Reading mutations in an antibody against YjaB

The target is YjaB, a putative bacterial N-acetyltransferase. Its site spans helices, strands and loops, combining a patch of aromatic and aliphatic side chains with several acidic and polar ones. The binder is an antibody Fv. All structures here are computed, and every verdict on binding is a prediction from those models, not a measurement.

Target sequence: MIRKFETRDTESIVDVWLSASKLAHPFLSDSFLKKETDNVRNLYLPNAETWVADVDGSVVGFIALLGNEVGGLFVDPHFHGRKLGKALVDQAVSLHGLIELEVFKHNKIGRKFYARYGFEKISEGYNDMSEQFVLRLRYSA

Starting design: VH: QITLKESGPTLVKPTQTLTLTCTFSGFSYSPFGEIESWIRQPPGKALEWLASIIFGRAKKYNPSLKSRLTVTKDTSKNQVVLTMTNMDPVDTATYYCARLDSTGLPYWGQGTLVTVSS VL: DIQMTQSPSSLSTSVGDRVTITCRASQDINNKLAWYQQKPGKAPKLLIYDASKLESGVASRFSGSGSGTDFTFTISSLQPEDVATYFCQQYNTLLLTFGQGTKLEIK

Here is the predicted structure of the unmutated complex.
Amino acid sequence: MIRKFETRDTESIVDVWLSASKLAHPFLSDSFLKKETDNVRNLYLPNAETWVADVDGSVVGFIALLGNEVGGLFVDPHFHGRKLGKALVDQAVSLHGLIELEVFKHNKIGRKFYARYGFEKISEGYNDMSEQFVLRLRYSA
Amino acid sequence: QITLKESGPTLVKPTQTLTLTCTFSGFSYSPFGEIESWIRQPPGKALEWLASIIFGRAKKYNPSLKSRLTVTKDTSKNQVVLTMTNMDPVDTATYYCARLDSTGLPYWGQGTLVTVSS
Amino acid sequence: DIQMTQSPSSLSTSVGDRVTITCRASQDINNKLAWYQQKPGKAPKLLIYDASKLESGVASRFSGSGSGTDFTFTISSLQPEDVATYFCQQYNTLLLTFGQGTKLEIK
């Protein structure tokens, strides 16, 4: 079930984000991830439109938005293959019609998912701060 | 480890458009994207937040100045650009770029003084 | 918008004295309050975040306290290098707002 974020979901979202980030970005240090966990909990979630994937009372995925920009899409790795990522994106598309996001070029899992969903690449650039190539993707219903 | 640097004109005539660039360097990764902010300080006065870029491209503006402000990000150059239209002598200030995180604003550029005068 | 009211606007005191600066928010800010030091011609430097947590590398004579809407910044024993302007700032919302500042001088 896709439902709106509630404050009580915060620690479940942090756990999902951490598990998914370690899988997708294994090069990130534990100290970096702990600091970014504080940013997710205390800065991003209070200021974003967030929808959660609730499976039998457990929050196992989420999508966070500001307007039509997807700031994050994460699903617990143990729940991959249940089309929860699609369900979360479907919710964002139903509300906004057009959505955009950025994904690291090296993020093969994310890029494969977005390509299968029907996102189109609209640009590619090098991000000096992350030292990574970044793709800008768009989906229009 | 993160450094920020403002660049742009130091003198602008009334009614002209000010364009300032903030260049970010250093290693950083955020799955939600970065939050880069523009803040100004008139001489001897309080700091005033102007605009932020959030989640890569999403934008927030100070409501009292929103009609005059545009902020954009050039991901190929790791730059955030502030444009402020119809400059007036009261807009004379030091303009800073800064990065917001869960501790507030731990990283600031050195600032650039912009004087608006005929 | 969240208004930040800081007091006093200026303060002149002696080396070794205890300094207290207060900040009031117009609404509860969930302790998302920071204190900054700014010396002439320099950018602000973060000292305290989350109302009471000391930023890394900041001297232990600086401290913060308070909750809800009422916050206090303290220098336990003023040093000559502490001459600066001090600002509070809320970051509970992305519409960031600052106190007007307290100019601290030594007699």

Residues are numbered sequentially along each chain, not by an antibody scheme. Each step mutates the baseline, the best design so far, and is compared with it.

Should we worry that aspartate in place of heavy-chain Ala58 might hurt binding? Yes, binding is predicted to worsen. This CDR-H2 alanine rests against the target's Leu66, while the variant cannot be placed reliably. A charge may be unwelcome beside that leucine and the target's acidic Glu69. Alanine stays.

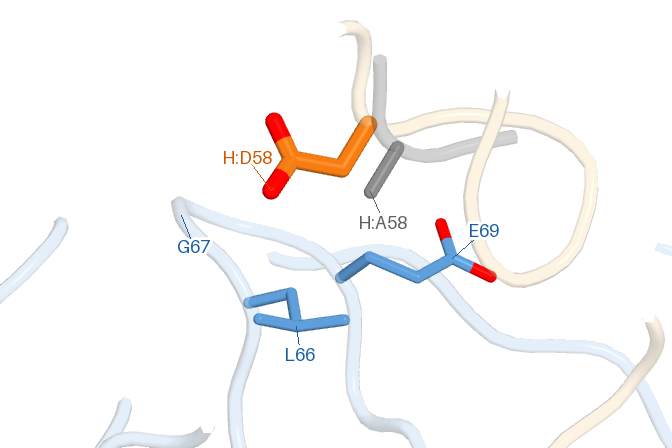
Aspartate (orange) in place of heavy-chain Ala58 (gray), with target Leu66, Gly67 and Glu69 (blue). Dashes in these pictures mark polar contacts in a single prediction; a bond that most other predictions lack is treated as absent in the text.

Does threonine in place of heavy-chain Phe27 reduce binding? No, predicted binding holds. The CDR-H1 ring lies against target Ser130, whereas threonine only grazes target Met129 and Glu131, so the ring seems to contribute little. Without a gain, the baseline stands.

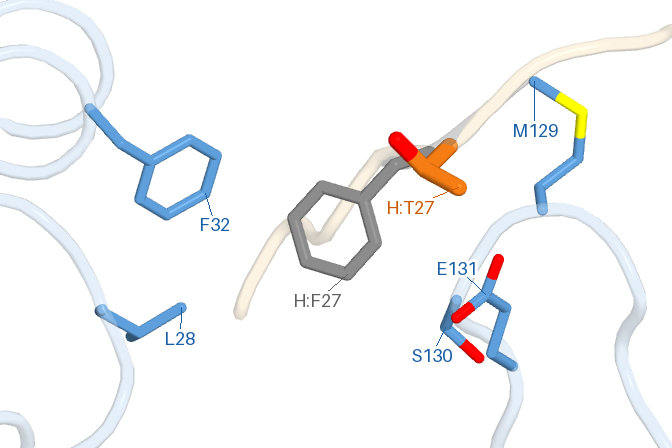
Threonine in place of heavy-chain Phe27, with target Met129, Ser130 and Glu131.

Does serine in place of heavy-chain Phe32 improve binding? No, it makes predicted binding worse. This CDR-H1 phenylalanine nestles among the target's Val40, Tyr44, Phe62, Ala64, Gly71 and Gly72. The variant's pose is uncertain, but a small polar serine would probably leave that hydrophobic pocket unfilled. Phenylalanine is kept.

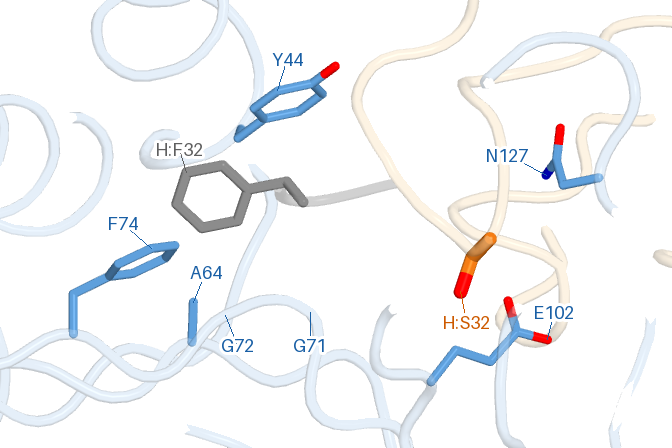
Serine in place of heavy-chain Phe32, overlaid on the baseline pose, with target Tyr44, Ala64 and Gly71.

Is there any benefit from valine in place of heavy-chain Lys60? Neither benefit nor harm is predicted. The CDR-H2 lysine leans on target Leu66, which the shorter valine scarcely reaches. That contact appears dispensable, and the baseline is unchanged.

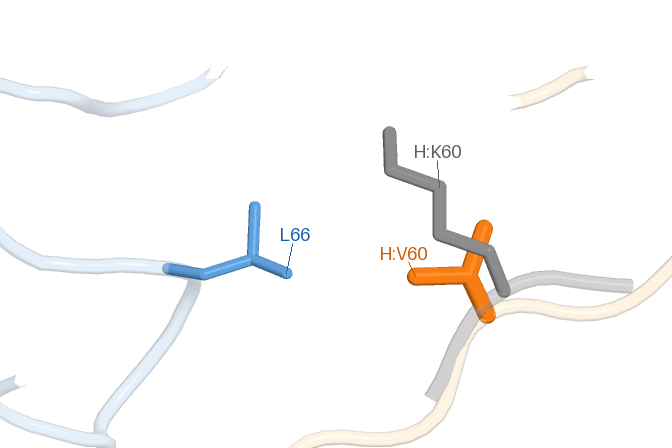
Valine in place of heavy-chain Lys60, with target Leu66.

What happens when the binder carries asparagine in place of heavy-chain Arg57? Binding is expected to improve. The CDR-H2 arginine forms a salt bridge with target Glu102 but also sits close to the positive target Arg136. Neutral asparagine gives up the bridge and still touches Arg136, while heavy-chain Ser102 gains a hydrogen bond to target Asp38. Relief from repulsion plausibly outweighs the lost attraction. Asn57 joins the baseline.

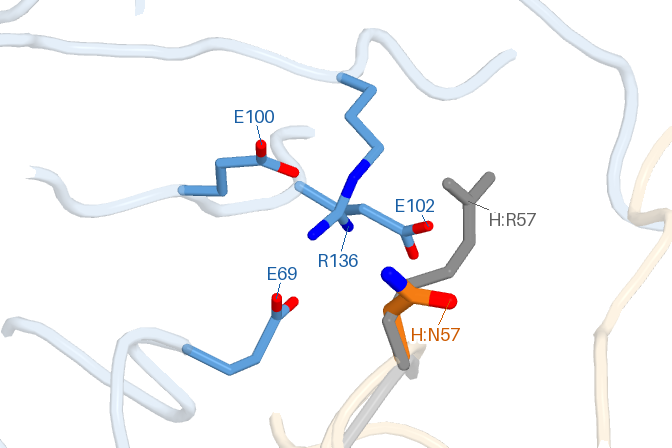
Asparagine in place of heavy-chain Arg57, with target Glu69, Glu102 and Arg136.

How is binding affected by phenylalanine in place of heavy-chain Leu100? Negatively, the model predicts. Either CDR-H3 side chain meets target Leu43, but with the ring, heavy-chain Tyr29 loses target Ser130 and heavy-chain Phe32 loses target Gly72. The extra bulk may shift how the antibody sits. Leucine remains.

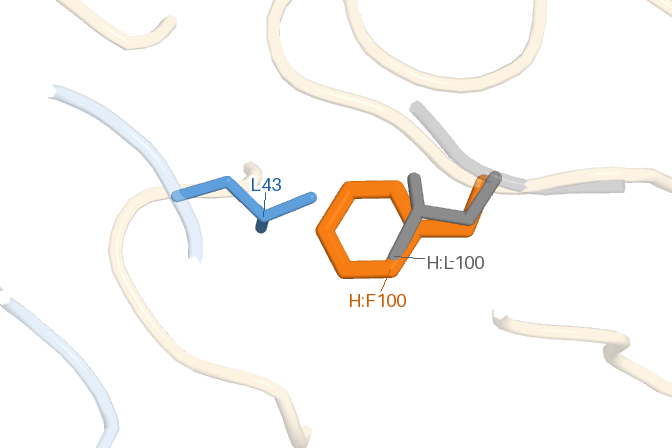
Phenylalanine in place of heavy-chain Leu100, with target Leu43.

Should we worry about asparagine in place of both heavy-chain Phe55 and light-chain Leu94? Yes, binding is predicted to worsen greatly. Phe55, in CDR-H2, contacts the target's Tyr44, Ala48, Leu65, Leu66 and Gly71, and Leu94, in CDR-L3, touches target Asn47. The variant has no dependable pose. Losing the ring's broad hydrophobic contact is a likely cause, though the two mutations cannot be judged separately. Neither is kept.

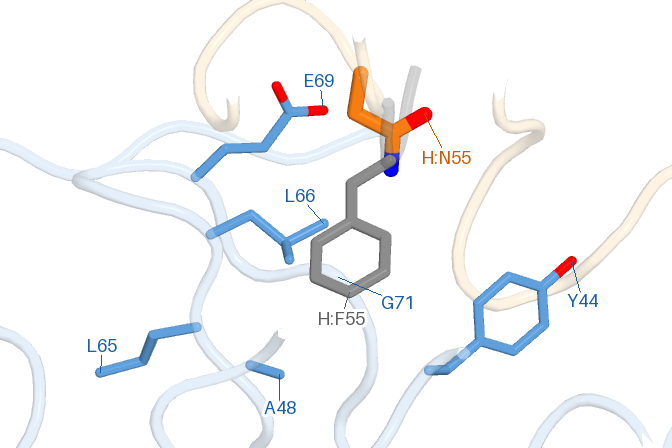
Asparagine in place of heavy-chain Phe55, with target Tyr44, Ala48, Leu65 and Leu66.

Does alanine in place of heavy-chain Gly56 reduce binding? No, it increases predicted binding. The CDR-H2 glycine hardly reaches target Glu102, while alanine settles against it. Heavy-chain Phe32 also gains contact with target Trp17 and Ala64, although heavy-chain Ser28 loses its backbone hydrogen bond to target Met129. The added methyl may fill a small gap or steady the loop. Ala56 is carried forward.

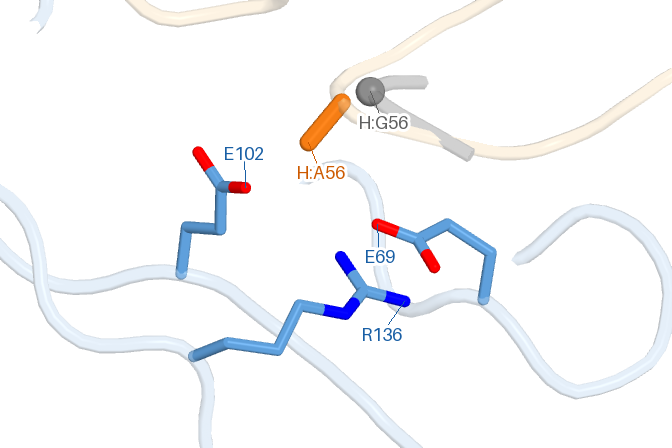
Alanine in place of heavy-chain Gly56, with target Glu69, Glu102 and Arg136.

Does valine in place of heavy-chain Ser30, together with aspartate in place of light-chain Leu94, improve binding? No, predicted binding is far worse. The CDR-H1 serine donates a hydrogen bond to target Glu36; valine has no hydroxyl and merely brushes target Tyr44. Aspartate all but loses the leucine's contact with target Asn47. Either mutation or both could be responsible, and the baseline takes neither.

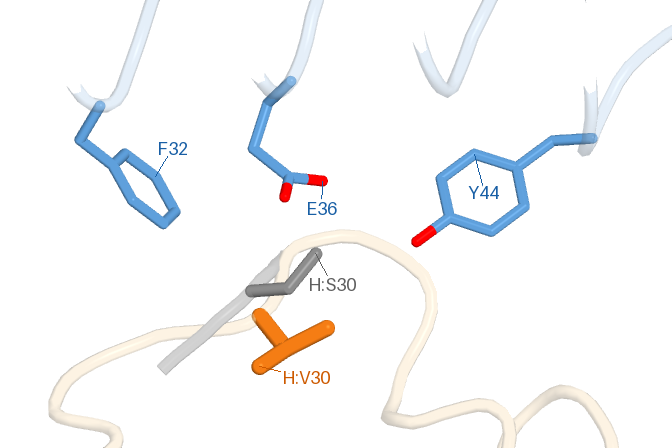
Valine in place of heavy-chain Ser30, with target Phe32, Glu36 and Tyr44.

Is there any benefit from proline in place of heavy-chain Ser28 with serine in place of heavy-chain Glu34? Yes, a predicted benefit. Both lie in CDR-H1. Proline keeps the old contact with target Phe32, while position 34 trades contact with target Met129 for a backbone hydrogen bond to target Tyr44. In the framework, heavy-chain Thr75 exchanges its hydrogen bond to target Tyr126 for bonds to target Glu102 and Asn127. Proline may stiffen the loop, and shedding a negative charge may suit this acidic site, but neither mutation can be credited alone. Both enter the baseline.

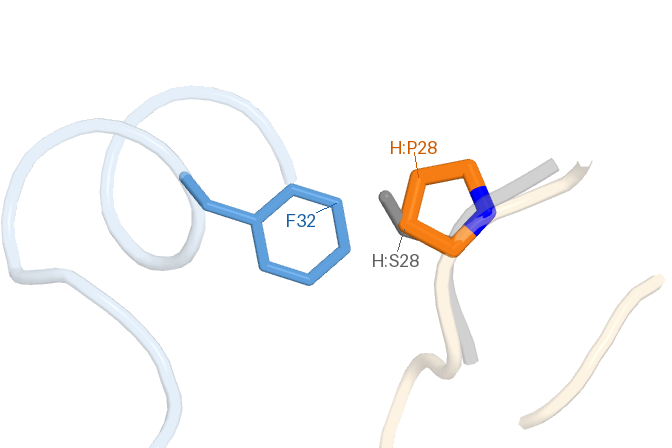
Proline in place of heavy-chain Ser28, with target Phe32.

What happens with leucine in place of heavy-chain Tyr29? Binding is expected to stay level. The CDR-H1 tyrosine lies against the target's His25, Phe27, Leu28 and Phe104. Leucine keeps Phe104 and picks up target Asn127 and Ser130, apparently an even exchange. The baseline keeps tyrosine.

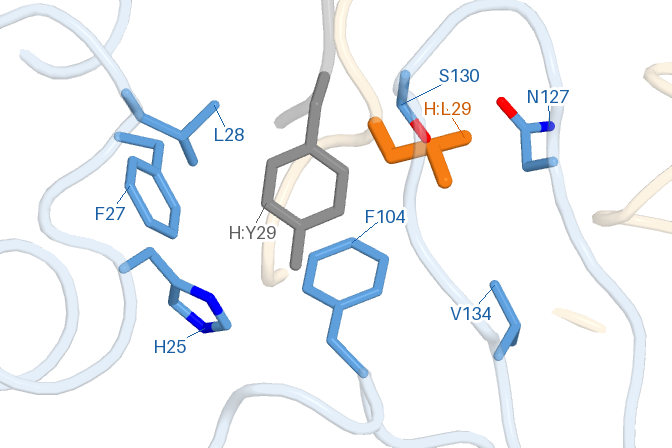
Leucine in place of heavy-chain Tyr29, with target His25, Phe104, Asn127 and Ser130.

How is binding affected by methionine in place of heavy-chain Tyr29? Hardly at all, by prediction. Methionine also gives up target His25, Phe27 and Leu28, and touches target Phe104 and Ser130. All three side chains reach Phe104, suggesting that a sizeable hydrophobic group suffices here. Tyrosine again stays.

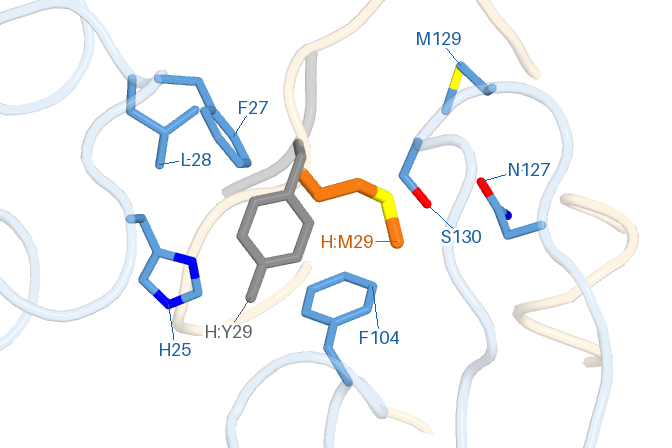
Methionine in place of heavy-chain Tyr29, with target His25, Phe104 and Ser130.

Should we worry about tryptophan in place of heavy-chain Gly26? No, it seems to leave modelled binding alone. At this CDR-H1 position, glycine and tryptophan alike only skim target Met129, so the large ring apparently finds nothing to grip. The baseline stands.

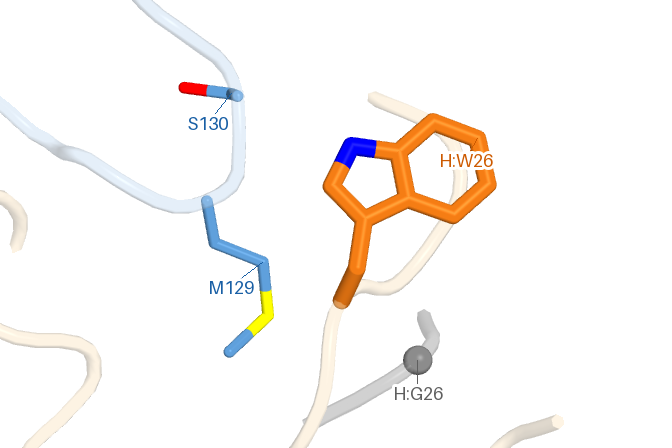
Tryptophan in place of heavy-chain Gly26, with target Met129 and Ser130.

Does lysine in place of heavy-chain Ser30 reduce binding? Yes, predicted binding falls. Serine's hydrogen bond to target Glu36 becomes a salt bridge, and lysine also touches target Phe32. These contacts look favorable and do not explain the result; confining a long, charged side chain may cost more than it returns. Serine is retained.

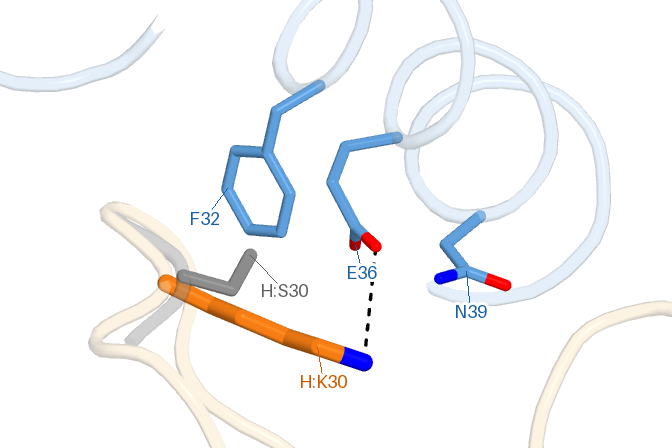
Lysine in place of heavy-chain Ser30, with target Phe32, Glu36 and Asn39.

Does leucine in place of heavy-chain Ile35 improve binding? No, it makes computed binding worse. Both isomers touch target Leu43 and Tyr44, but along the same CDR-H1 loop, Ser30, Pro31 and Phe32 lose packing against target Glu36, Leu33 and Ala64, respectively. Isoleucine's branch near the backbone may help hold the loop in shape, and it stays.

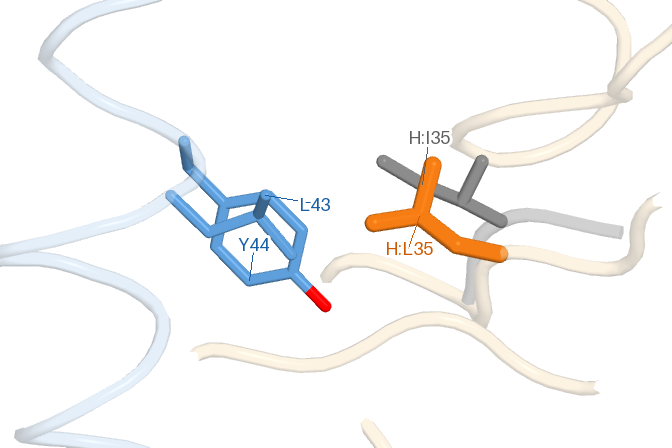
Leucine in place of heavy-chain Ile35, with target Leu43 and Tyr44.

The best design of the series carries heavy-chain Pro28, Ser34, Ala56 and Asn57, with the light chain unchanged. It is predicted to bind far better than the start, and its interface is modelled with confidence.

Final design: VH: QITLKESGPTLVKPTQTLTLTCTFSGFPYSPFGSIESWIRQPPGKALEWLASIIFANAKKYNPSLKSRLTVTKDTSKNQVVLTMTNMDPVDTATYYCARLDSTGLPYWGQGTLVTVSS VL: DIQMTQSPSSLSTSVGDRVTITCRASQDINNKLAWYQQKPGKAPKLLIYDASKLESGVASRFSGSGSGTDFTFTISSLQPEDVATYFCQQYNTLLLTFGQGTKLEIK

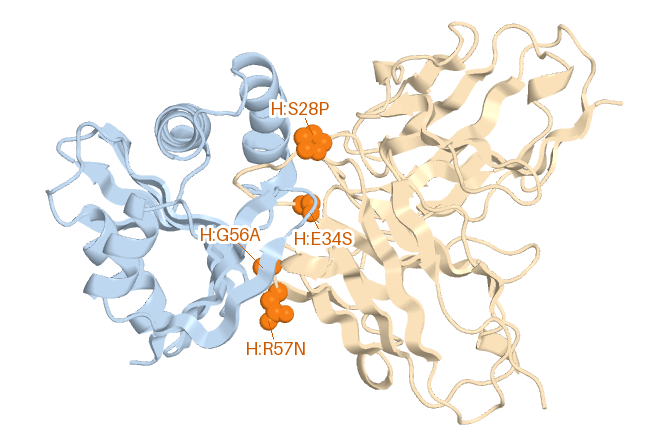
The final complex, with the target pale blue, the binder pale orange and side chains that differ from the start as orange spheres.

What does this target want? The predictions favor a hydrophobic core from the heavy chain: Phe32 in the pocket beside target Tyr44, with Ile35 and Leu100 against target Leu43. Heavy-chain Phe55 over target Leu65 and Leu66 probably belongs to that core, though it is never mutated alone. Around it, they favor compact, neutral heavy-chain residues: Ser30 bonding to target Glu36, Ala56 against target Glu102, Asn57 beside target Arg136, Ala58 on target Leu66, and Pro28 paired with Ser34. Heavy-chain position 29 accepts several large hydrophobic side chains, and positions 26, 27 and 60 tolerate the mutations tried.

On the heavy chain, the predictions argue against arginine at 57, lysine at 30, aspartate at 58, a small polar residue at 32, different branching at 35 and aromatic bulk at 100. Light-chain Leu94 is best left in place, since both variants that make it polar fare far worse, although each carries a second mutation.